# Substitutions in a minibinder against a thioredoxin family protein

The first cysteine of a Cys-X-X-Cys motif, the hallmark of thioredoxins, marks the binding site on this target, a thioredoxin family protein from Gammaproteobacteria. The binder is a helical protein of 94 residues. All structures and changes in binding described here are computed rather than measured.

Target sequence: MRIILYTTAGCHLCELAEALLLQAKQQHPLTITYTEIGDDDDLVARYGTTIPVIEFDNGSQINWPFELDDILAKIN

Starting binder: SLEEEKRIRRELFYHYIEVKDELSPMPQAAEVIELLQEALRSDSLREALEKVREAIEKFEEVIEKYRGYYSEEEIEKAMTALNNLRNFLEAVLQ

Folding the sequences together gives this model.
């Protein structure tokens, strides 16, 4: 399954989100793509206030705060 | 200039990220974060500064109302991040 993590440098909550995705990857085959938003004005406008954001293969998204179980519920 | 305003908006965004990191363990501070999100969306930097000042006043109300919920270190880190954001905007607007 392909997953996108919207992130930015210096974001501690983004580091926590990555840790949860790596835990999920231990249970499920995941391909994680990291999208840096800080250099793109449009991405900051879309995701900046809600970062970290996870986008799943079906296009659905979850915003911080979330837990491992929230991620696992989306993976199936 | 346009380039300088883009640089300022990028610095404002990273100040917001730092404050959000410090406030995230404080569920009672959700309105503080909302005010900062309004500051990011403000049409002018002066309007953004007004929203940041409101956020600081709200945070002071939160820590007074919920005294004892958070360590002095947690409060100090959050207040420092908020003051850094305010000081940044004040310096830019001088």
């Amino acid at each position: 399954m392909r997953i996108i993590l919207y992130t930015t440098a210096g974001c501690h909550l983004c580091e926590l989100a990555e840790a949860l995705l790596l835990q999920a990857k231990q249970q499920h085959p995941l391909t994680i793509t990291y999208t840096e938003i800080g250099d793109d004005d449009d991405l900051v406008a879309r995701y900046g206030t809600t970062i970290p954001v996870i986008e799943f293969d079906n296009g659905s998204q979850i915003n911080w705060p979330f837990e491992l179980d929230d991620i696992l519920a989306k993976i199936n | 200039s346009l380039e300088e305003e883009k640089r300022i908006r990028r610095e404002l965004f990273y100040h917001y990220i730092e404050v959000k990191d410090e406030l995230s363990p404080m569920p009672q501070a959700a309105e503080v974060i909302e005010l900062l999100q309004e500051a990011l969306r403000s049409d002018s930097l002066r309007e953004a500064l007004e929203k940041v000042r409101e956020a600081i006043e709200k945070f002071e109300e939160v820590i007074e109302k919920y005294r004892g919920y958070y360590s002095e270190e947690e409060i100090e880190k959050a207040m420092t991040a908020l003051n850094n954001l305010r000081n940044f905007l004040e310096a830019v607007l001088q």

The site runs from the target's Cys11, His12 and Leu13, past Thr8, to a stretch between Ile37 and Ile51. Binder helix 1 covers most of it with side chains from Arg10 to Ser24, while Gln37 and Leu40 of binder helix 2 rest against target Thr49. Each trial modifies the current lead, meaning the best design so far, and is compared with it.

## Trial 1: K20S

K20S reduces predicted binding. In helix 1, binder Lys20 lies against target Leu13 and hydrogen-bonds to the backbone of target Thr49 and Ile51. Serine, probably too short to span the gap, keeps no stable contact. Binder Tyr14, Tyr16 and Asp21 also lose hydrogen bonds, although binder Ile17 gains contact with target Thr8.

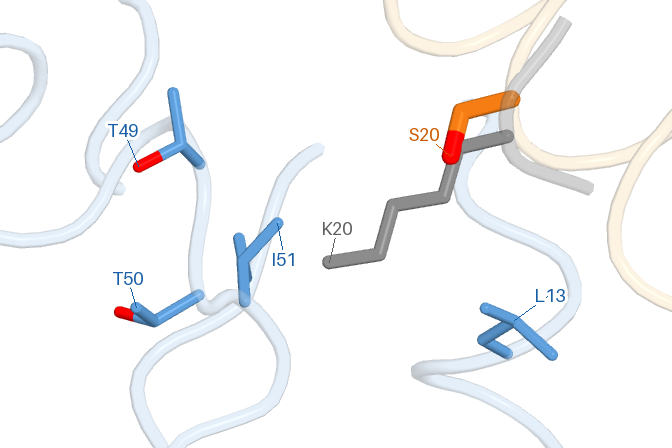
K20S beside target Leu13, Thr49 and Ile51, with the old side chain in gray, the new one in orange and target residues in blue. Throughout, dashed lines are the polar contacts of just the one model drawn; the description keeps to bonds found in a majority of the models.

## Trial 2: K6N

K6N underperforms by a wide margin in silico. Binder Lys6, in helix 1, only grazes target Asp41, yet the asparagine variant cannot be placed reliably on the target. Losing a positive charge near an acidic residue may contribute, but so faint a contact does not explain the size of the drop.

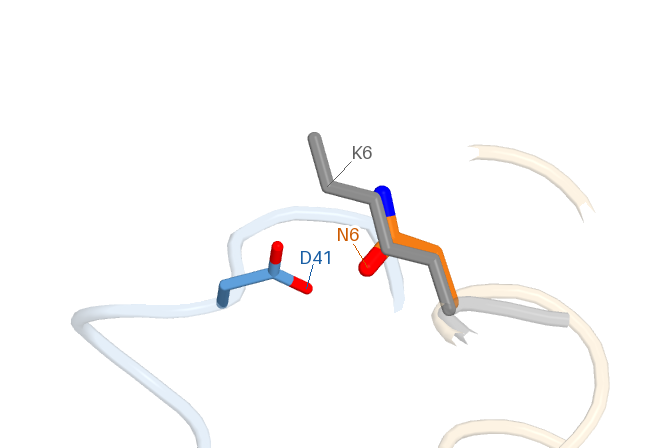
K6N near target Asp41, with the variant laid onto the earlier design's pose.

## Trial 3: S24E/L40V/R41M

S24E/L40V/R41M is inferior by the score. In binder helix 1, Glu24 keeps the serine's contact with target Leu13 and adds target Trp64. In binder helix 2, Val40 still meets target Thr49, and Met41 settles against that threonine, which arginine only brushes. The added contacts do not account for the decline, and no single substitution can be blamed.

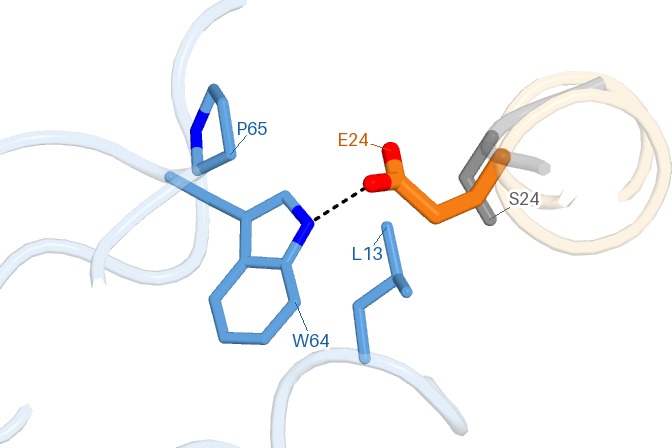
S24E with target Leu13, Trp64 and Pro65.

## Trial 4: R10L

With R10L, predicted binding is sharply reduced. Binder Arg10, in helix 1, lies against target Asp39 and forms a salt bridge with it, whereas the leucine variant has no well-defined binding mode. A shorter, nonpolar side chain is presumably a poor partner for the carboxylate.

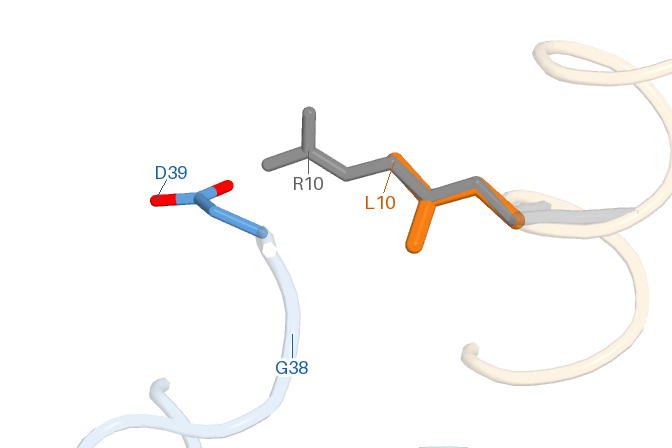
R10L near target Gly38 and Asp39, with the variant superimposed on the earlier design's pose.

## Trial 5: Y14R

Y14R leaves predicted binding essentially unchanged, and the starting design remains the current lead. Binder Tyr14, in helix 1, touches and hydrogen-bonds to target Thr8, while arginine merely skims target Thr8 and Ala9. Binder Ile17 gains contact with that threonine, and binder Arg10 loses its salt bridge to target Asp39. The gains and losses may roughly cancel.

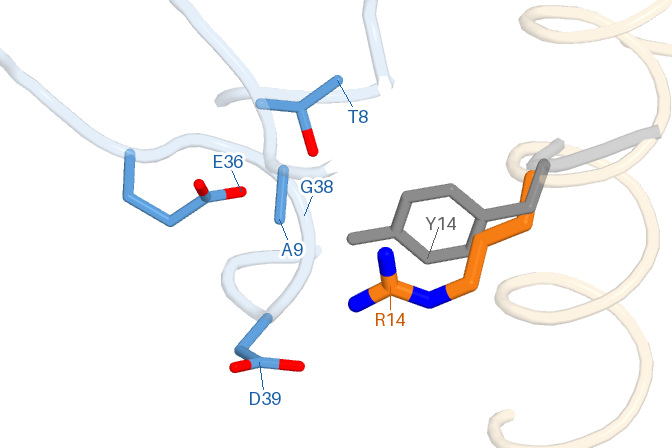
Y14R with target Thr8, Ala9, Glu36 and Asp39.

## Trial 6: R41Y

R41Y is far inferior by the score. Binder Arg41, in helix 2, makes only glancing contact with target Thr49, but with tyrosine there the complex is no longer predicted with confidence. The bulky ring or the lost charge could be responsible; the contacts do not settle the matter.

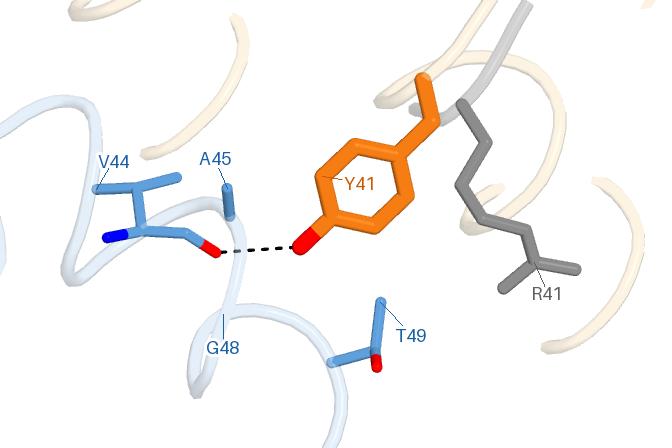
R41Y with target Val44, Ala45, Gly48 and Thr49.

## Trial 7: K20R

K20R outperforms the starting design in silico and becomes the current lead. Binder Arg20 keeps the hydrogen bond to the backbone of target Ile51 and now also lies against that residue, giving up the lysine's contacts with target Leu13 and Thr49. Binder Ile17 gains contact with target Thr8.

The improvement comes although binder Arg10 loses its salt bridge, and binder Tyr16 and Asp21 lose hydrogen bonds to the backbone of target Thr49 and Leu13, respectively. Taken with K20S, this suggests that the position needs a long hydrogen-bond donor, and that the flat guanidinium group fits better than an amine.

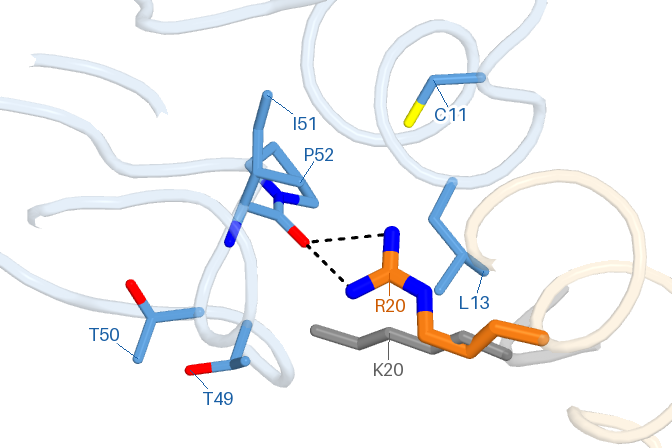
K20R with target Cys11, Leu13, Thr49 and Ile51.

## Trial 8: Y14R

Y14R, now made alongside Arg20, improves predicted binding and is carried forward. Binder Tyr14 gives up its hydrogen bond to target Thr8, and the arginine finds no lasting partner in this model, so direct contacts do not explain the gain. One possibility is that the binder Arg10 salt bridge, lost in trial 5, is already absent here, making the substitution less costly. A substitution's value can evidently depend on its background.

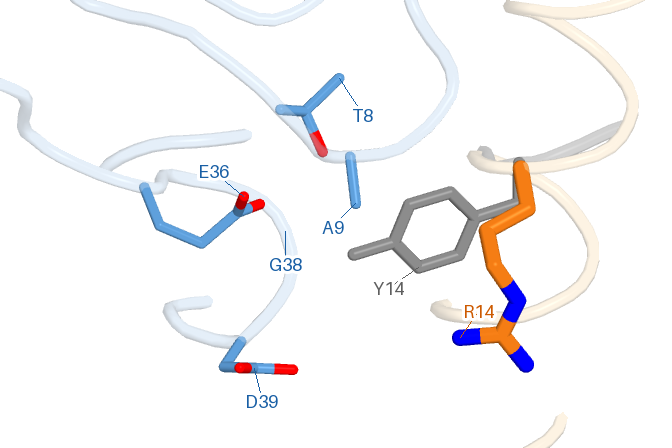
Y14R with target Thr8, Glu36, Gly38 and Asp39.

## Trial 9: F13I

Predicted binding is greatly reduced by F13I. Binder Phe13, in helix 1, nestles among target Thr8, Ile37, Gly38, Val44 and Gly48, and the isoleucine variant finds no dependable placement. Hydrophobicity alone seems insufficient, perhaps because a branched side chain cannot cover this patch as a flat ring does.

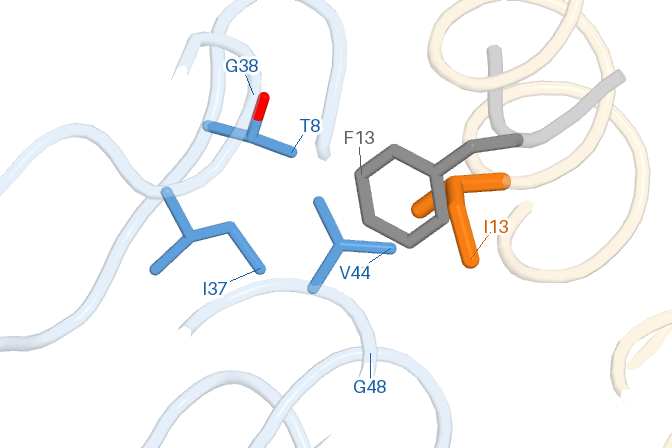
F13I with target Thr8, Ile37, Gly38, Val44 and Gly48.

## Trial 10: D21L

D21L badly underperforms the current lead in silico. Binder Asp21, in helix 1, touches target His12 and hydrogen-bonds to its backbone; with leucine, the arrangement of the complex becomes uncertain. The histidine sits at the start of a target helix, where free backbone NH groups typically welcome a carboxylate. Leucine cannot accept their hydrogen bonds, which is a likely cause of the loss.

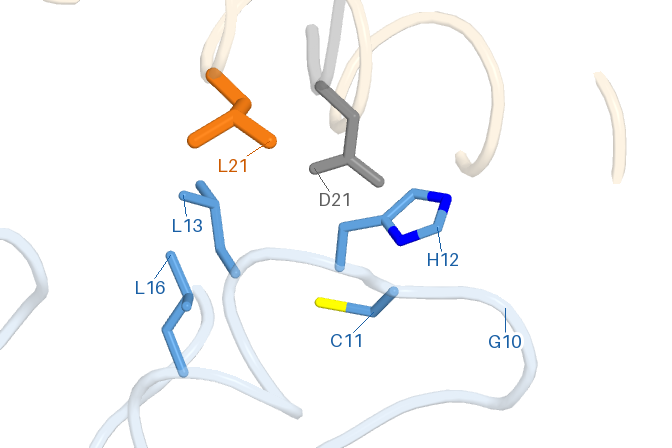
D21L with target Gly10, Cys11, His12 and Leu13.

## Trial 11: F13R

By the score, F13R is markedly inferior. The binder loses the ring that spans target Thr8, Ile37 and Val44, and no convincing complex emerges. Burying a flexible, charged side chain against this uncharged patch is probably costly.

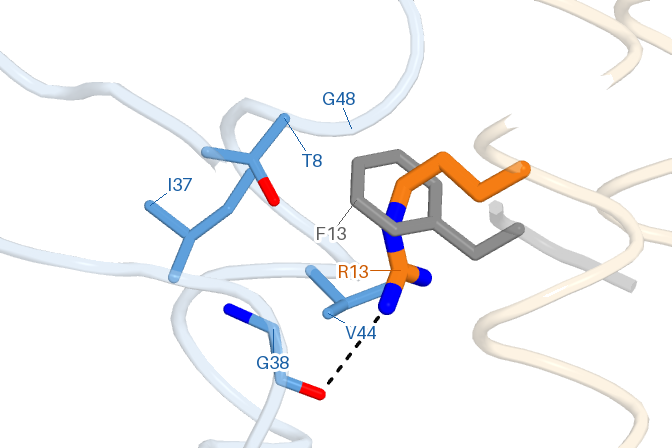
F13R with target Thr8, Ile37, Val44 and Gly48.

## Trial 12: F13Y

F13Y strongly reduces predicted binding. Binder Tyr13 still meets target Val44 and Gly48 and adds a hydrogen bond to the glycine's backbone, but it loses target Thr8, Ile37 and Gly38. Packing against target Ile51 passes from binder Arg20 to binder Ile17. The hydroxyl appears to displace the ring, so all three replacements point to a close fit around phenylalanine.

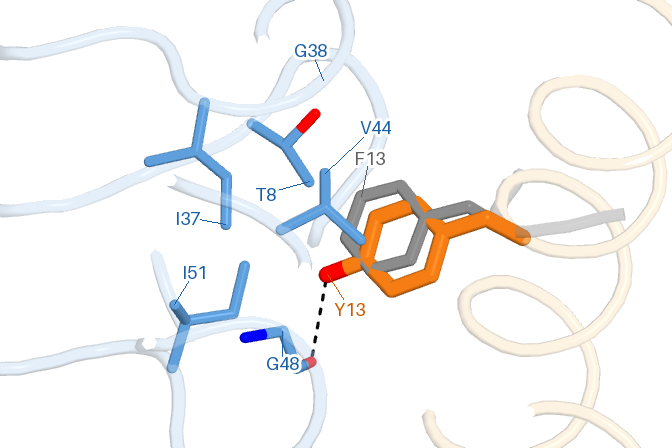
F13Y with target Thr8, Ile37, Val44, Gly48 and Ile51.

## Trial 13: D21E

D21E underperforms in silico. Binder Glu21 retains the aspartate's interactions with target His12, adds a hydrogen bond to its side chain and reaches target Gly10 and Cyst11's sulfur-bearing residue. Binder Lys6 also gains contact with target Asp41. However, binder Arg10 loses a hydrogen bond to the backbone of target Asp39, and binder Ile17 and Ser24 part from target Cys11 and Leu13, respectively. The extra methylene may shift helix 1 enough to outweigh the local gains.

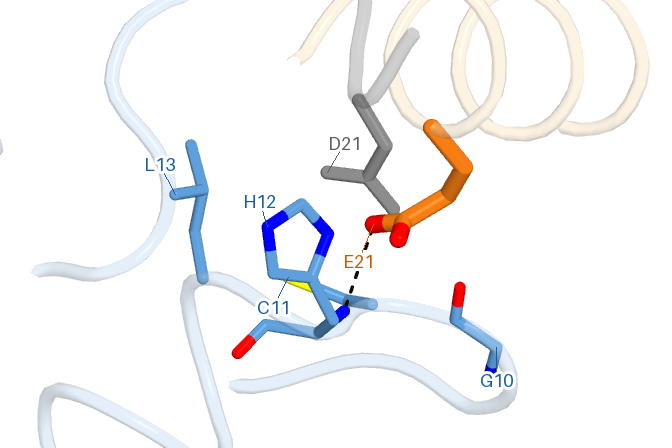
D21E with target Gly10, Cys11, His12 and Leu13.

## Trial 14: S24A/Q28H/I63L

S24A/Q28H/I63L is superior by the score, and all three substitutions enter the current lead. Binder Ala24 touches target Leu13, as serine does. Binder positions 28, in a loop, and 63, in helix 3, have no persistent target contact before or after, and binder Arg20 loses its packing against target Ile51. A methyl group may suit the leucine better than a hydroxyl, but the gain cannot be assigned to any one substitution.

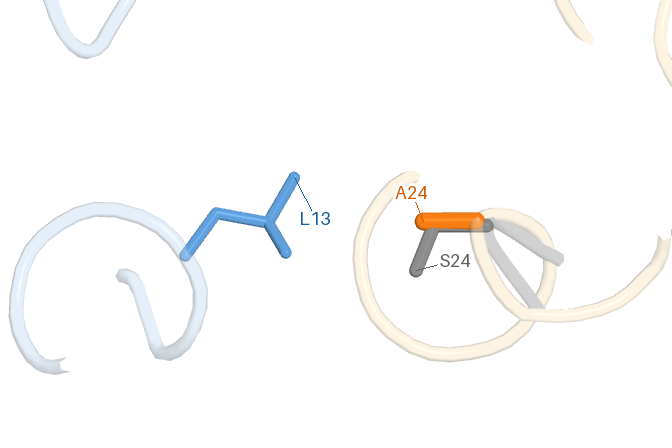
S24A with target Leu13.

## Trial 15: N84D

Predicted binding is about the same with N84D, which is not retained. Binder position 84 lies in helix 4, and neither asparagine nor aspartate engages the target, consistent with the neutral result.

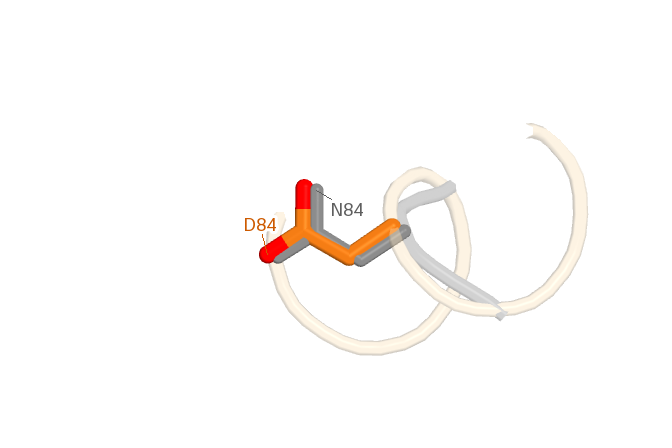
N84D, with no target residue close enough to be drawn.

## Trial 16: Y16L/A24L/L40K

Y16L/A24L/L40K underperforms severely in silico. In the current lead, binder Tyr16 of helix 1 brushes target Gly48 and Thr49, binder Ala24 meets target Leu13, and binder Leu40 grazes target Thr49. The variant cannot be positioned with confidence. Crowding at position 24 or weakened support around the threonine are plausible causes, but the effects cannot be separated.

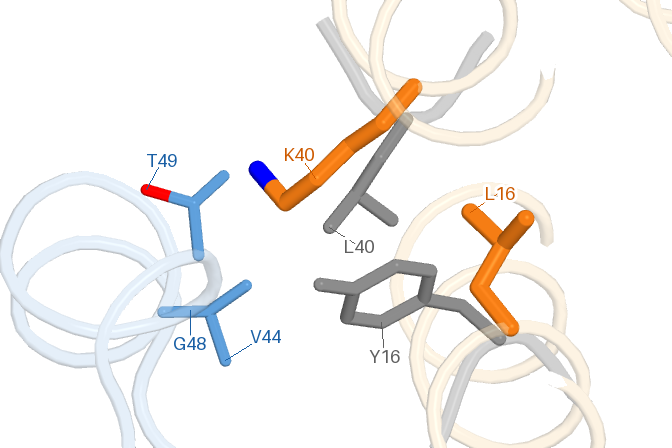
L40K and Y16L with target Val44, Gly48 and Thr49.

## Trial 17: N87D

N87D is roughly level with the current lead by the score and is not adopted. Binder position 87, in helix 4, makes no sustained target contact with either side chain, so the added charge probably has little to act on.

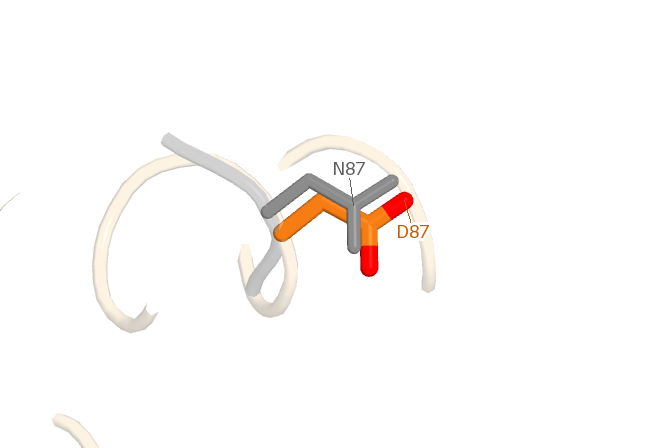
N87D, with no target residue near enough to appear.

## The final design and what the target wants

The best design is that of trial 14, which carries Y14R/K20R/S24A/Q28H/I63L. It far outperforms the starting design in silico, and its interface is predicted with confidence.

Final binder: SLEEEKRIRRELFRHYIEVRDELAPMPHAAEVIELLQEALRSDSLREALEKVREAIEKFEEVLEKYRGYYSEEEIEKAMTALNNLRNFLEAVLQ

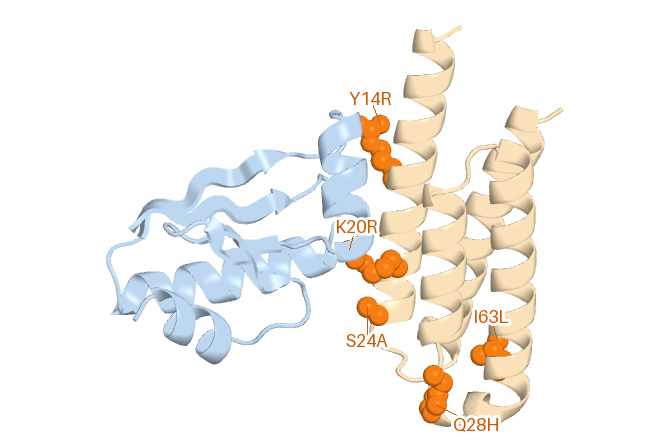
The whole final complex, with the target in pale blue, the binder in pale orange and side chains that differ from the start as orange spheres.

The predictions favor an interface carried by binder helix 1, with a nonpolar center flanked by polar anchors. Position 13 wants phenylalanine against target Thr8, Ile37, Gly38, Val44 and Gly48. Position 20 does best with arginine, which reaches the backbone of target Ile51, and position 21 with aspartate, which meets the backbone of target His12.

Arginine is favored at binder position 10 and, once Arg20 is present, at position 14. In the final model both meet target Asp39, with binder Arg14 forming the salt bridge. A small residue at binder position 24 appears to suit target Leu13, although that position is never varied alone. Binder Ile17, against target Thr8 and Cys11, and binder Gln37, against target Thr49, complete the interface but are untested.

The predictions argue against replacing binder Phe13, even with tyrosine, shortening residue 20 to serine, or making residue 21 longer or nonpolar. They also disfavor the neutral replacements tried for binder Lys6, Arg10 and Arg41, even though Lys6 and Arg41 scarcely reach the target.